# Antibody mutations at the interface with a Kerstersia gyiorum entry exclusion protein

A phenylalanine near the end of a helix marks the site that this antibody Fv addresses on the entry exclusion protein of Kerstersia gyiorum. All structures and binding changes described here are computational predictions, unconfirmed by measurement.

Target sequence: MKFKIIAGVFTVAALAGCGESKDVDWWYSHDEERAAKLEECFGDKTGKLMASEDCQNADSANTKKVIDGWKK

Starting Fv: VH: QVQLQQPGAELVMPGASVKLSCKASGYTFTRSWMHWVKQRPGEGLEWIGEINPFSDKTNDNQKFKGKATLTVDKSSSTAYMQLSSLTSEDSAVYYCAREEVGPFSYQGIDYWGQGTSVTVSS VL: DIQMTQSPSSLSASLGGKVTITCKASQDIDKYLAWYQHKPGKGPRLLIHYASKLAPGIPSRFSGSGSGRDYSFSISNLEPVDIATYYCLQEDDPTTFGAGTKLELK

Structure prediction before any mutation:
Amino acid sequence: MKFKIIAGVFTVAALAGCGESKDVDWWYSHDEERAAKLEECFGDKTGKLMASEDCQNADSANTKKVIDGWKK
Amino acid sequence: QVQLQQPGAELVMPGASVKLSCKASGYTFTRSWMHWVKQRPGEGLEWIGEINPFSDKTNDNQKFKGKATLTVDKSSSTAYMQLSSLTSEDSAVYYCAREEVGPFSYQGIDYWGQGTSVTVSS
Amino acid sequence: DIQMTQSPSSLSASLGGKVTITCKASQDIDKYLAWYQHKPGKGPRLLIHYASKLAPGIPSRFSGSGSGRDYSFSISNLEPVDIATYYCLQEDDPTTFGAGTKLELK
């Protein structure tokens, strides 16, 4: 059964700035969310998702994780 | 620079299986799709399938269901294709090829291995 | 499966001339189409992606166009190095090659 969005969503959507992206530091610190986002980003051959700020920032955070892993 | 290294040749017995390798270097292995393509002597290119090394998701040509199995090893940046129940129809050159997911448009399959020639002996 | 009908299957042309190859998809593929050059003993080479965009390092004498189901590829000012087999490839759902066009010089 799918859950429906309730009227309170209008207030939350307005506060969220209608799709405000998360920055690189946020994605860096949220491993599960970053992995799930990047599955969507890297799976879309059209490049539309990769052009989004969230995909760009999540990809940058993933690269930073790899680089930081080399330093340790 | 991007390189996809494939063994040059494999000689195999009918009914056996073979696991073909494609070692990737010079790019982020998990950011791209890896494709596999077959070409029999005197015939055209035939798409077998693709695998996303980040998610392990595959998309396969229905014709090769049960024949070809695609896997990856992220730690060695290597893609594999196993061909099972080999017959003379499986004698061909097999290419691996990568497709980077670009940020603004469809990029296409831009780097190709040199191919592995598989011969199924009689 | 999306079927790709590539025409002609072979053609012969003169040095300095122009050739045009077509691919027709069985359904709208929204320009998710690429053109490849393939020479014996080598991996294929990407020439054109997204129906009309030149791949890096490809001379402007190669061109592509089309939309929907109908796509064209042309080579102008033909050179001996253009002797090859050419393929279209759709990547809309999921991926299908055309049958190929063998180009020979007269």

Numbering is sequential along each chain. Antibody residues are labelled heavy or light, and unlabelled residues belong to the target. Initially, the heavy-chain loops surround Phe42, while heavy Glu50, heavy Glu99 and light Glu91 form salt bridges with Lys45. Each mutant is made from and compared with the template, the best design so far.

## 1. Heavy Y106P

Heavy Tyr106, in CDR-H3, forms a backbone hydrogen bond with Thr46. The Y106P substitution is predicted to enhance affinity and is carried forward.

The proline rests against Thr46 without that bond. Heavy Val101 gains Met50, and packing against Lys45 passes from heavy Glu99 to heavy Glu50. Proline restricts the backbone and may hold the loop in a suitable shape.

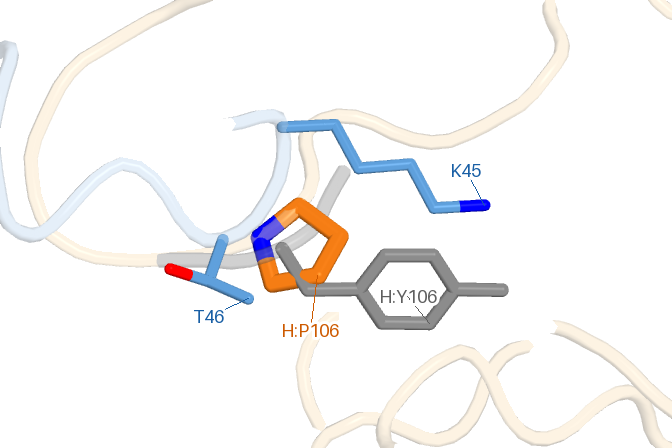
Heavy Y106P beside Lys45 and Thr46, with the old side chain gray, the new one orange and target residues blue. Dashes in these pictures mark polar contacts in a single prediction; the text follows the consensus of the predictions, so the two can differ.

## 2. Heavy N52L

Heavy Asn52, in CDR-H2, hydrogen-bonds to the Phe42 backbone. The modelled interface after N52L is plausibly more stable, and this mutant becomes the template.

Leucine trades the bond for nonpolar contact with Phe42, suggesting that covering this hydrophobic residue is worth more here.

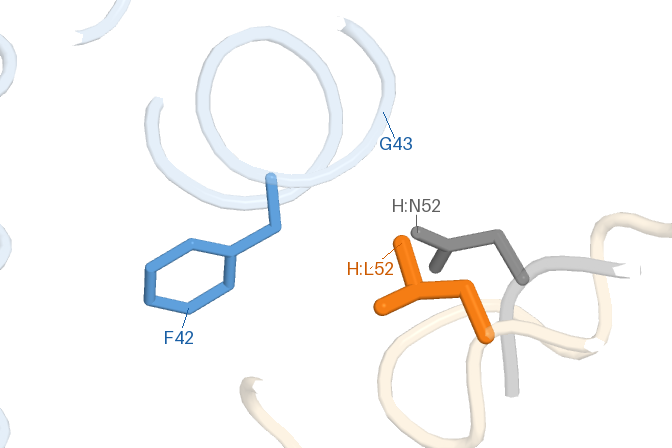
Heavy N52L with Phe42 and Gly43.

## 3. Heavy S105E

Heavy Ser105, in CDR-H3, shares a backbone hydrogen bond with Thr46. The predicted effect of S105E on binding is strongly unfavorable, so the template stands.

The mutant has no reliable placement on the target, leaving no contacts to explain the result.

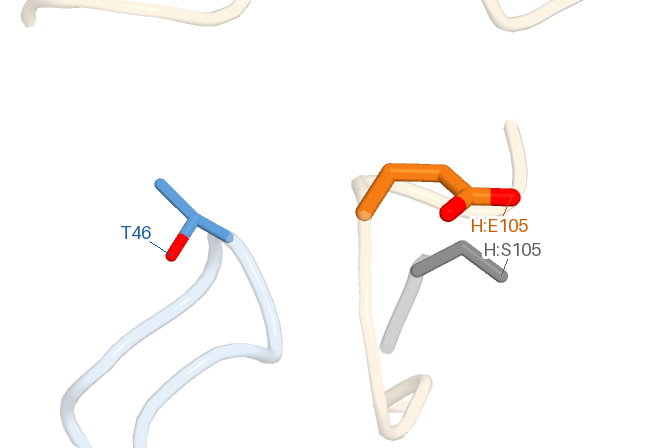
Heavy S105E with Thr46.

## 4. Heavy F54V and G102V

Heavy Phe54, in CDR-H2, lies across Ala35, Leu38, Glu39 and Phe42, while heavy Gly102, in CDR-H3, grazes Gly47 and Met50. The computed call for the pair is better, and both mutations are kept.

The antibody shifts. Heavy Val54 retains Leu38 and Phe42, and heavy Val102 just reaches Thr46 and Gly47. Heavy Thr30 gains a hydrogen bond to Asn62, heavy Arg31 packs against Asp59, and heavy Trp33 moves from Gly43 onto Phe42. Heavy Lys57 loses a bond to the Gly43 backbone, and heavy Glu50 its packing with Lys45. A smaller residue at heavy 54 may permit this new seating, but the pair cannot apportion credit.

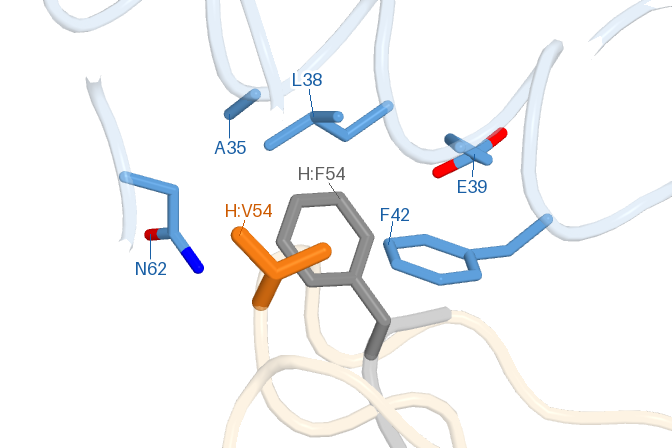
Heavy F54V with Ala35, Leu38, Glu39, Phe42 and Asn62.

## 5. Heavy K57R

Heavy Lys57, in CDR-H2, lies against Glu39. For the K57R variant, predicted affinity declines, and lysine stays.

Arginine still meets Glu39, but heavy Val54 loses Phe42 and heavy Ser105 loses its bond to Thr46. The bulkier group may unsettle the fit despite conserving the charge.

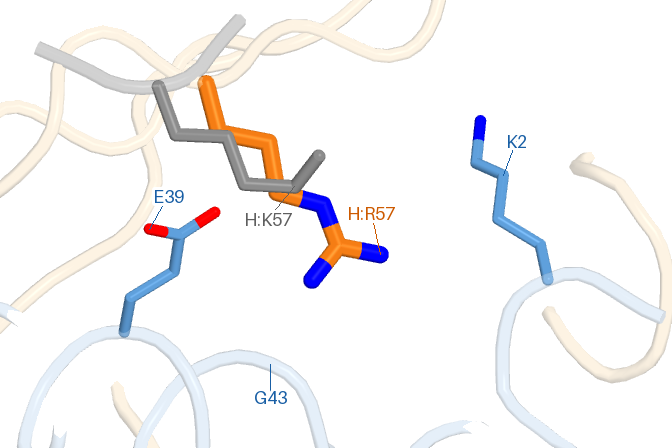
Heavy K57R with Lys2, Glu39 and Gly43.

## 6. Heavy T30I

Heavy Thr30, in CDR-H1, hydrogen-bonds to Asn62. T30I yields a looser binder in the model and is dropped.

Isoleucine only brushes Asn62 and Val66, while heavy Leu52 loses Glu39 and heavy Val54 loses Phe42. The missing hydroxyl probably helped anchor this edge of the interface.

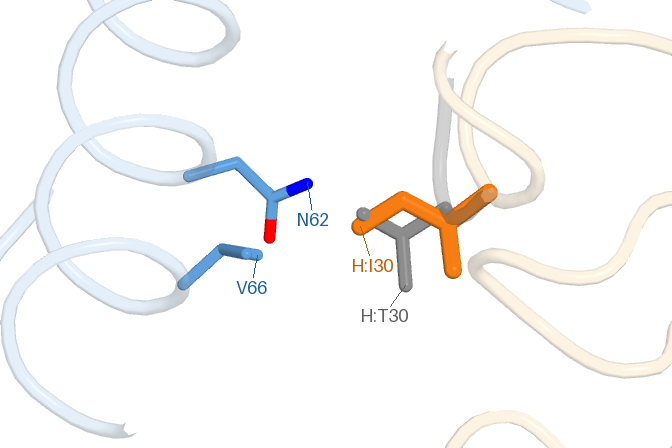
Heavy T30I with Asn62 and Val66.

## 7. Light Q27E and D92Y

Light Gln27, in CDR-L1, has no persistent target contact, and light Asp92, in CDR-L3, lightly touches Met1, Lys2 and Lys4. Together the substitutions sharply reduce predicted affinity, and neither is kept.

No dependable binding geometry emerges. Removing an acid near two lysines is a possible cause, though this mutant does not isolate it.

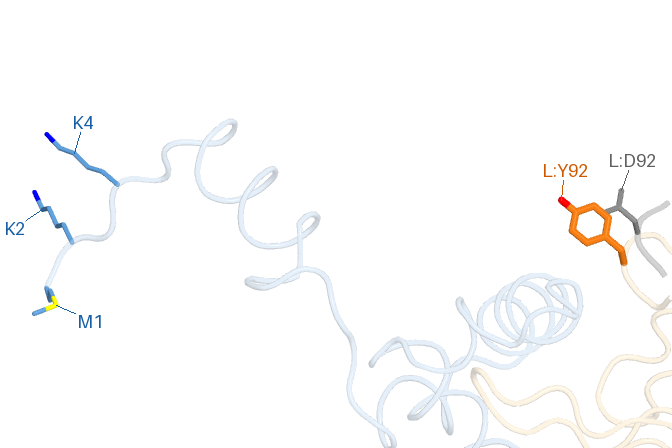
Light D92Y with Met1, Lys2 and Lys4.

## 8. Heavy K57R and light P94L

Heavy Lys57 contacts Glu39, whereas light Pro94, in CDR-L3, has no regular partner on the target. The modelled interface after both mutations is plausibly less stable, and the template is unchanged.

Light Leu94 finds no partner either, and heavy Arg57 hardly reaches Glu39. Packing of heavy Arg31 with Asp59 and of heavy Val54 with Phe42 disappears. K57R alone was unfavorable and could account for the outcome.

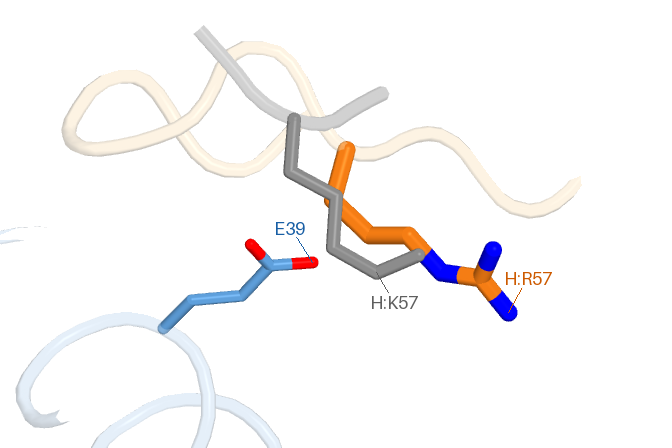
Heavy K57R with Glu39.

## 9. Heavy T30I and K57R

In the template, heavy Thr30 bonds to Asn62 and heavy Lys57 rests against Glu39. The computed effect of the combination on binding is unfavorable, and it is set aside.

Heavy Arg57 now forms a salt bridge with Glu39, which heavy Val54 also reaches. However, heavy Ile30 only skims Phe42 and Asn62, heavy Trp33 slips from Phe42 to Gly43, and heavy Arg31 loses its packing with Asp59. The added salt bridge apparently cannot offset these losses.

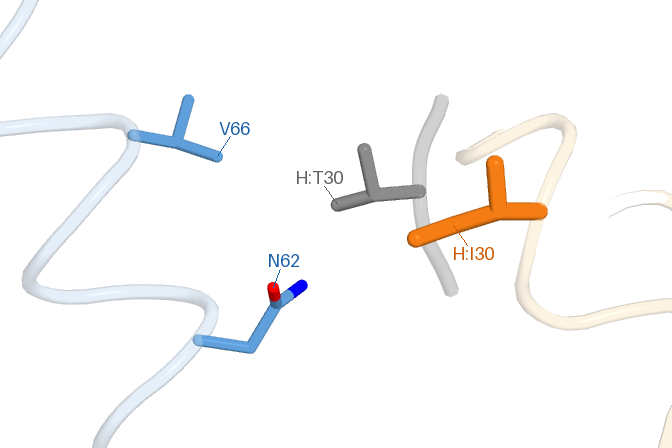
Heavy T30I with Asn62 and Val66.

## 10. Light D92Y

Light Asp92 sits at the fringe of Met1, Lys2 and Lys4. The predicted call for D92Y alone is much worse, so aspartate remains.

Tyrosine holds no lasting contact, the antibody shifts, and heavy Val54 loses Phe42. This mutation could by itself explain mutant 7. The aspartate may attract the N-terminal lysines, since charges interact without close packing.

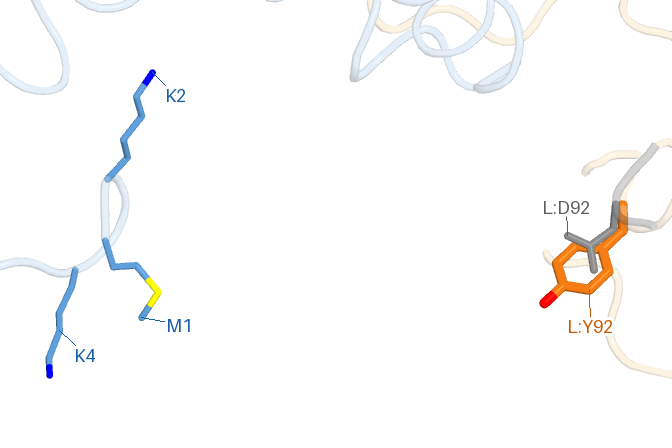
Light D92Y with Met1, Lys2 and Lys4.

## 11. Heavy V102Y

Heavy Val102 makes marginal contact with Thr46 and Gly47. For the V102Y variant, computed affinity declines steeply, and valine is retained.

The model settles on no clear complex. A large ring may disturb CDR-H3, but no contacts are available to support this.

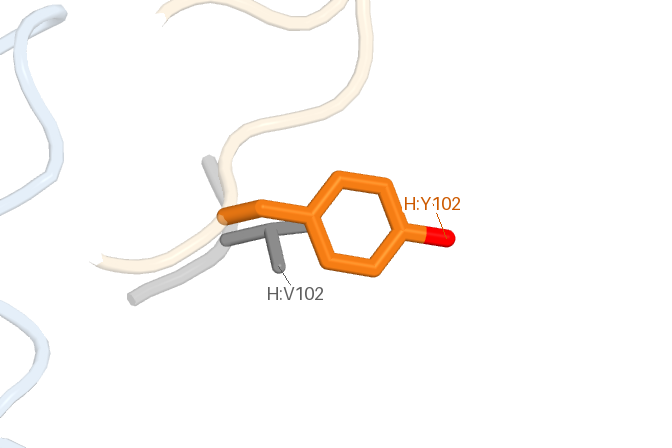
Heavy V102Y, with no target residue close enough to be drawn.

## 12. Heavy V54Y

Heavy Val54 nestles against Leu38 and Phe42. V54Y is expected to yield a looser binder and is not adopted.

Tyrosine spans Ala35, Leu38, Glu39 and Phe42, as the original phenylalanine did. Heavy Trp33 returns from Phe42 to Gly43, the heavy Thr30 bond to Asn62 breaks, and heavy Arg31 stops packing against Asp59. This reverses the gains of mutant 4, suggesting that an aromatic ring here improves its own coverage at its neighbors' expense.

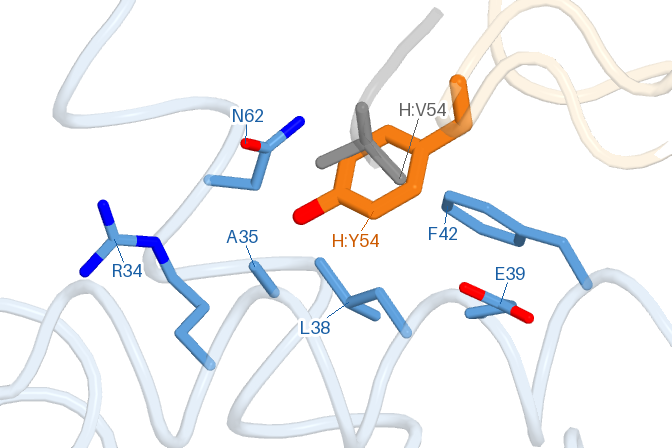
Heavy V54Y with Arg34, Ala35, Leu38, Glu39, Phe42 and Asn62.

## 13. Light D28N

Light Asp28, in CDR-L1, has no consistent target contact. The D28N substitution is neutral for predicted affinity, and the template stands.

Asparagine is equally unengaged, so this charge appears dispensable.

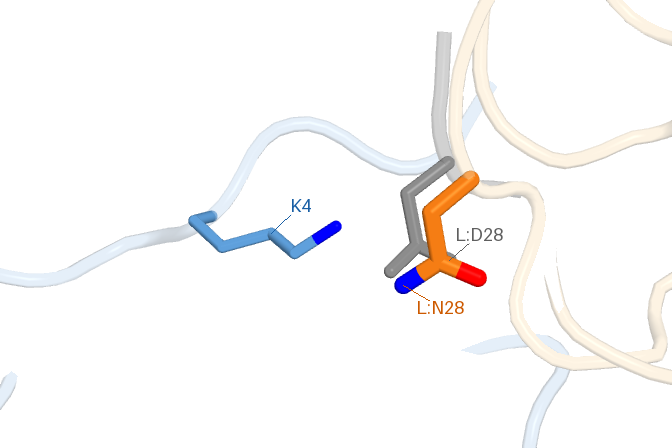
Light D28N with Lys4.

## 14. Heavy V101I and light D92K

Heavy Val101, in CDR-H3, contacts Phe42, Lys45 and Met50, and light Asp92 borders Met1, Lys2 and Lys4. The modelled interface after both mutations is plausibly far less stable, and both are discarded.

Heavy Ile101 loses Met50, light Lys92 makes no sustained contact, and heavy Val54 loses Phe42. Repulsion from the N-terminal lysines would fit the earlier results at light 92, but the two effects are not separated.

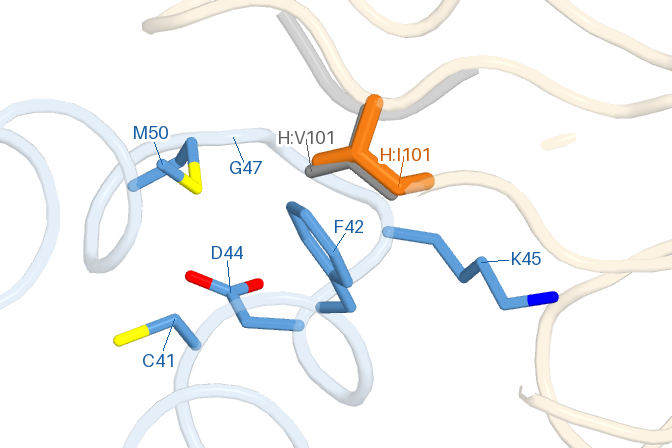
Heavy V101I with Cys41, Phe42, Asp44, Lys45, Gly47 and Met50.

## 15. Heavy L52Q

Heavy Leu52 covers Glu39 and Phe42. The predicted effect of L52Q on binding is unfavorable, so leucine stays.

Glutamine keeps both contacts and hydrogen-bonds to both backbones. Yet heavy Thr30 and heavy Ser55 lose their bonds to Asn62 and Glu39, respectively, and heavy Trp33 loses its packing with Phe42. As with asparagine, an amide seems to suit this position less than a nonpolar side chain.

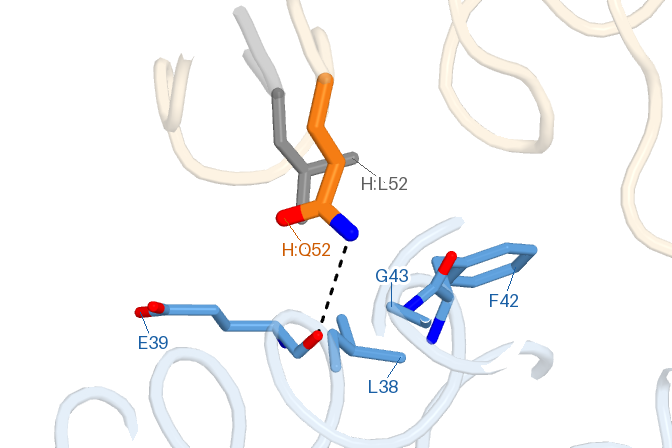
Heavy L52Q with Leu38, Glu39, Phe42 and Gly43.

## 16. Heavy F104G and S105E

Heavy Phe104 lies against Lys48 and Ala51 and shares a backbone hydrogen bond with Gly47, as heavy Ser105 does with Thr46. The computed call for the pair is no appreciable difference, and the template is kept.

Both backbone bonds survive, although the ring's contacts vanish, suggesting that this segment relies mainly on its backbone. Glutamate is tolerated here, unlike in mutant 3. The flexible neighboring glycine or the changed template could be responsible.

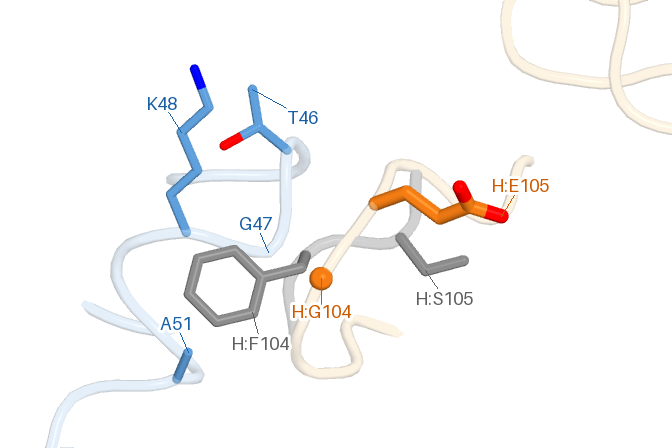
Heavy F104G and S105E with Thr46, Gly47, Lys48 and Ala51.

## Final design and site preferences

The best design is mutant 4, carrying heavy N52L, F54V, G102V and Y106P. It is predicted to bind far better than the starting Fv, with moderate confidence in the modelled interface.

Final Fv: VH: QVQLQQPGAELVMPGASVKLSCKASGYTFTRSWMHWVKQRPGEGLEWIGEILPVSDKTNDNQKFKGKATLTVDKSSSTAYMQLSSLTSEDSAVYYCAREEVVPFSPQGIDYWGQGTSVTVSS VL: DIQMTQSPSSLSASLGGKVTITCKASQDIDKYLAWYQHKPGKGPRLLIHYASKLAPGIPSRFSGSGSGRDYSFSISNLEPVDIATYYCLQEDDPTTFGAGTKLELK

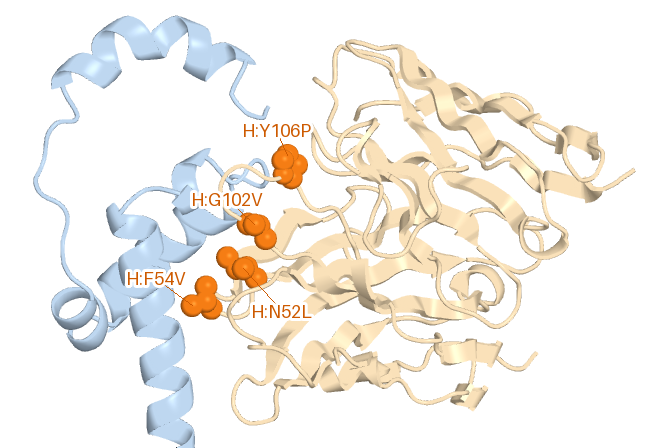
The final complex, with the target pale blue, the binder pale orange and side chains that differ from the start as orange spheres.

The predictions favor a compact hydrophobic enclosure for Phe42, built from heavy Trp33, Leu52, Val54 and Val101. Around it, they favor a hydroxyl at heavy 30 for Asn62, with heavy Arg31 paired to Asp59 and heavy Ser55 and Lys57 beside Glu39. Lys45 keeps its three acidic partners, heavy Glu50, heavy Glu99 and light Glu91, although none was varied. CDR-H3 holds Thr46 and Gly47 through the backbone of heavy 105 and 104, with proline preferred to tyrosine at heavy 106. Aspartate is favored at light 92, near the target's basic N terminus.

The predictions disfavor tyrosine at heavy 54 or 102, amides at heavy 52, isoleucine at heavy 30, arginine at heavy 57 and the tested replacements of light Asp92. Glutamate at heavy 105 is risky and depends on context. Extra local contacts do not pay off in these models when they displace the residues around Phe42.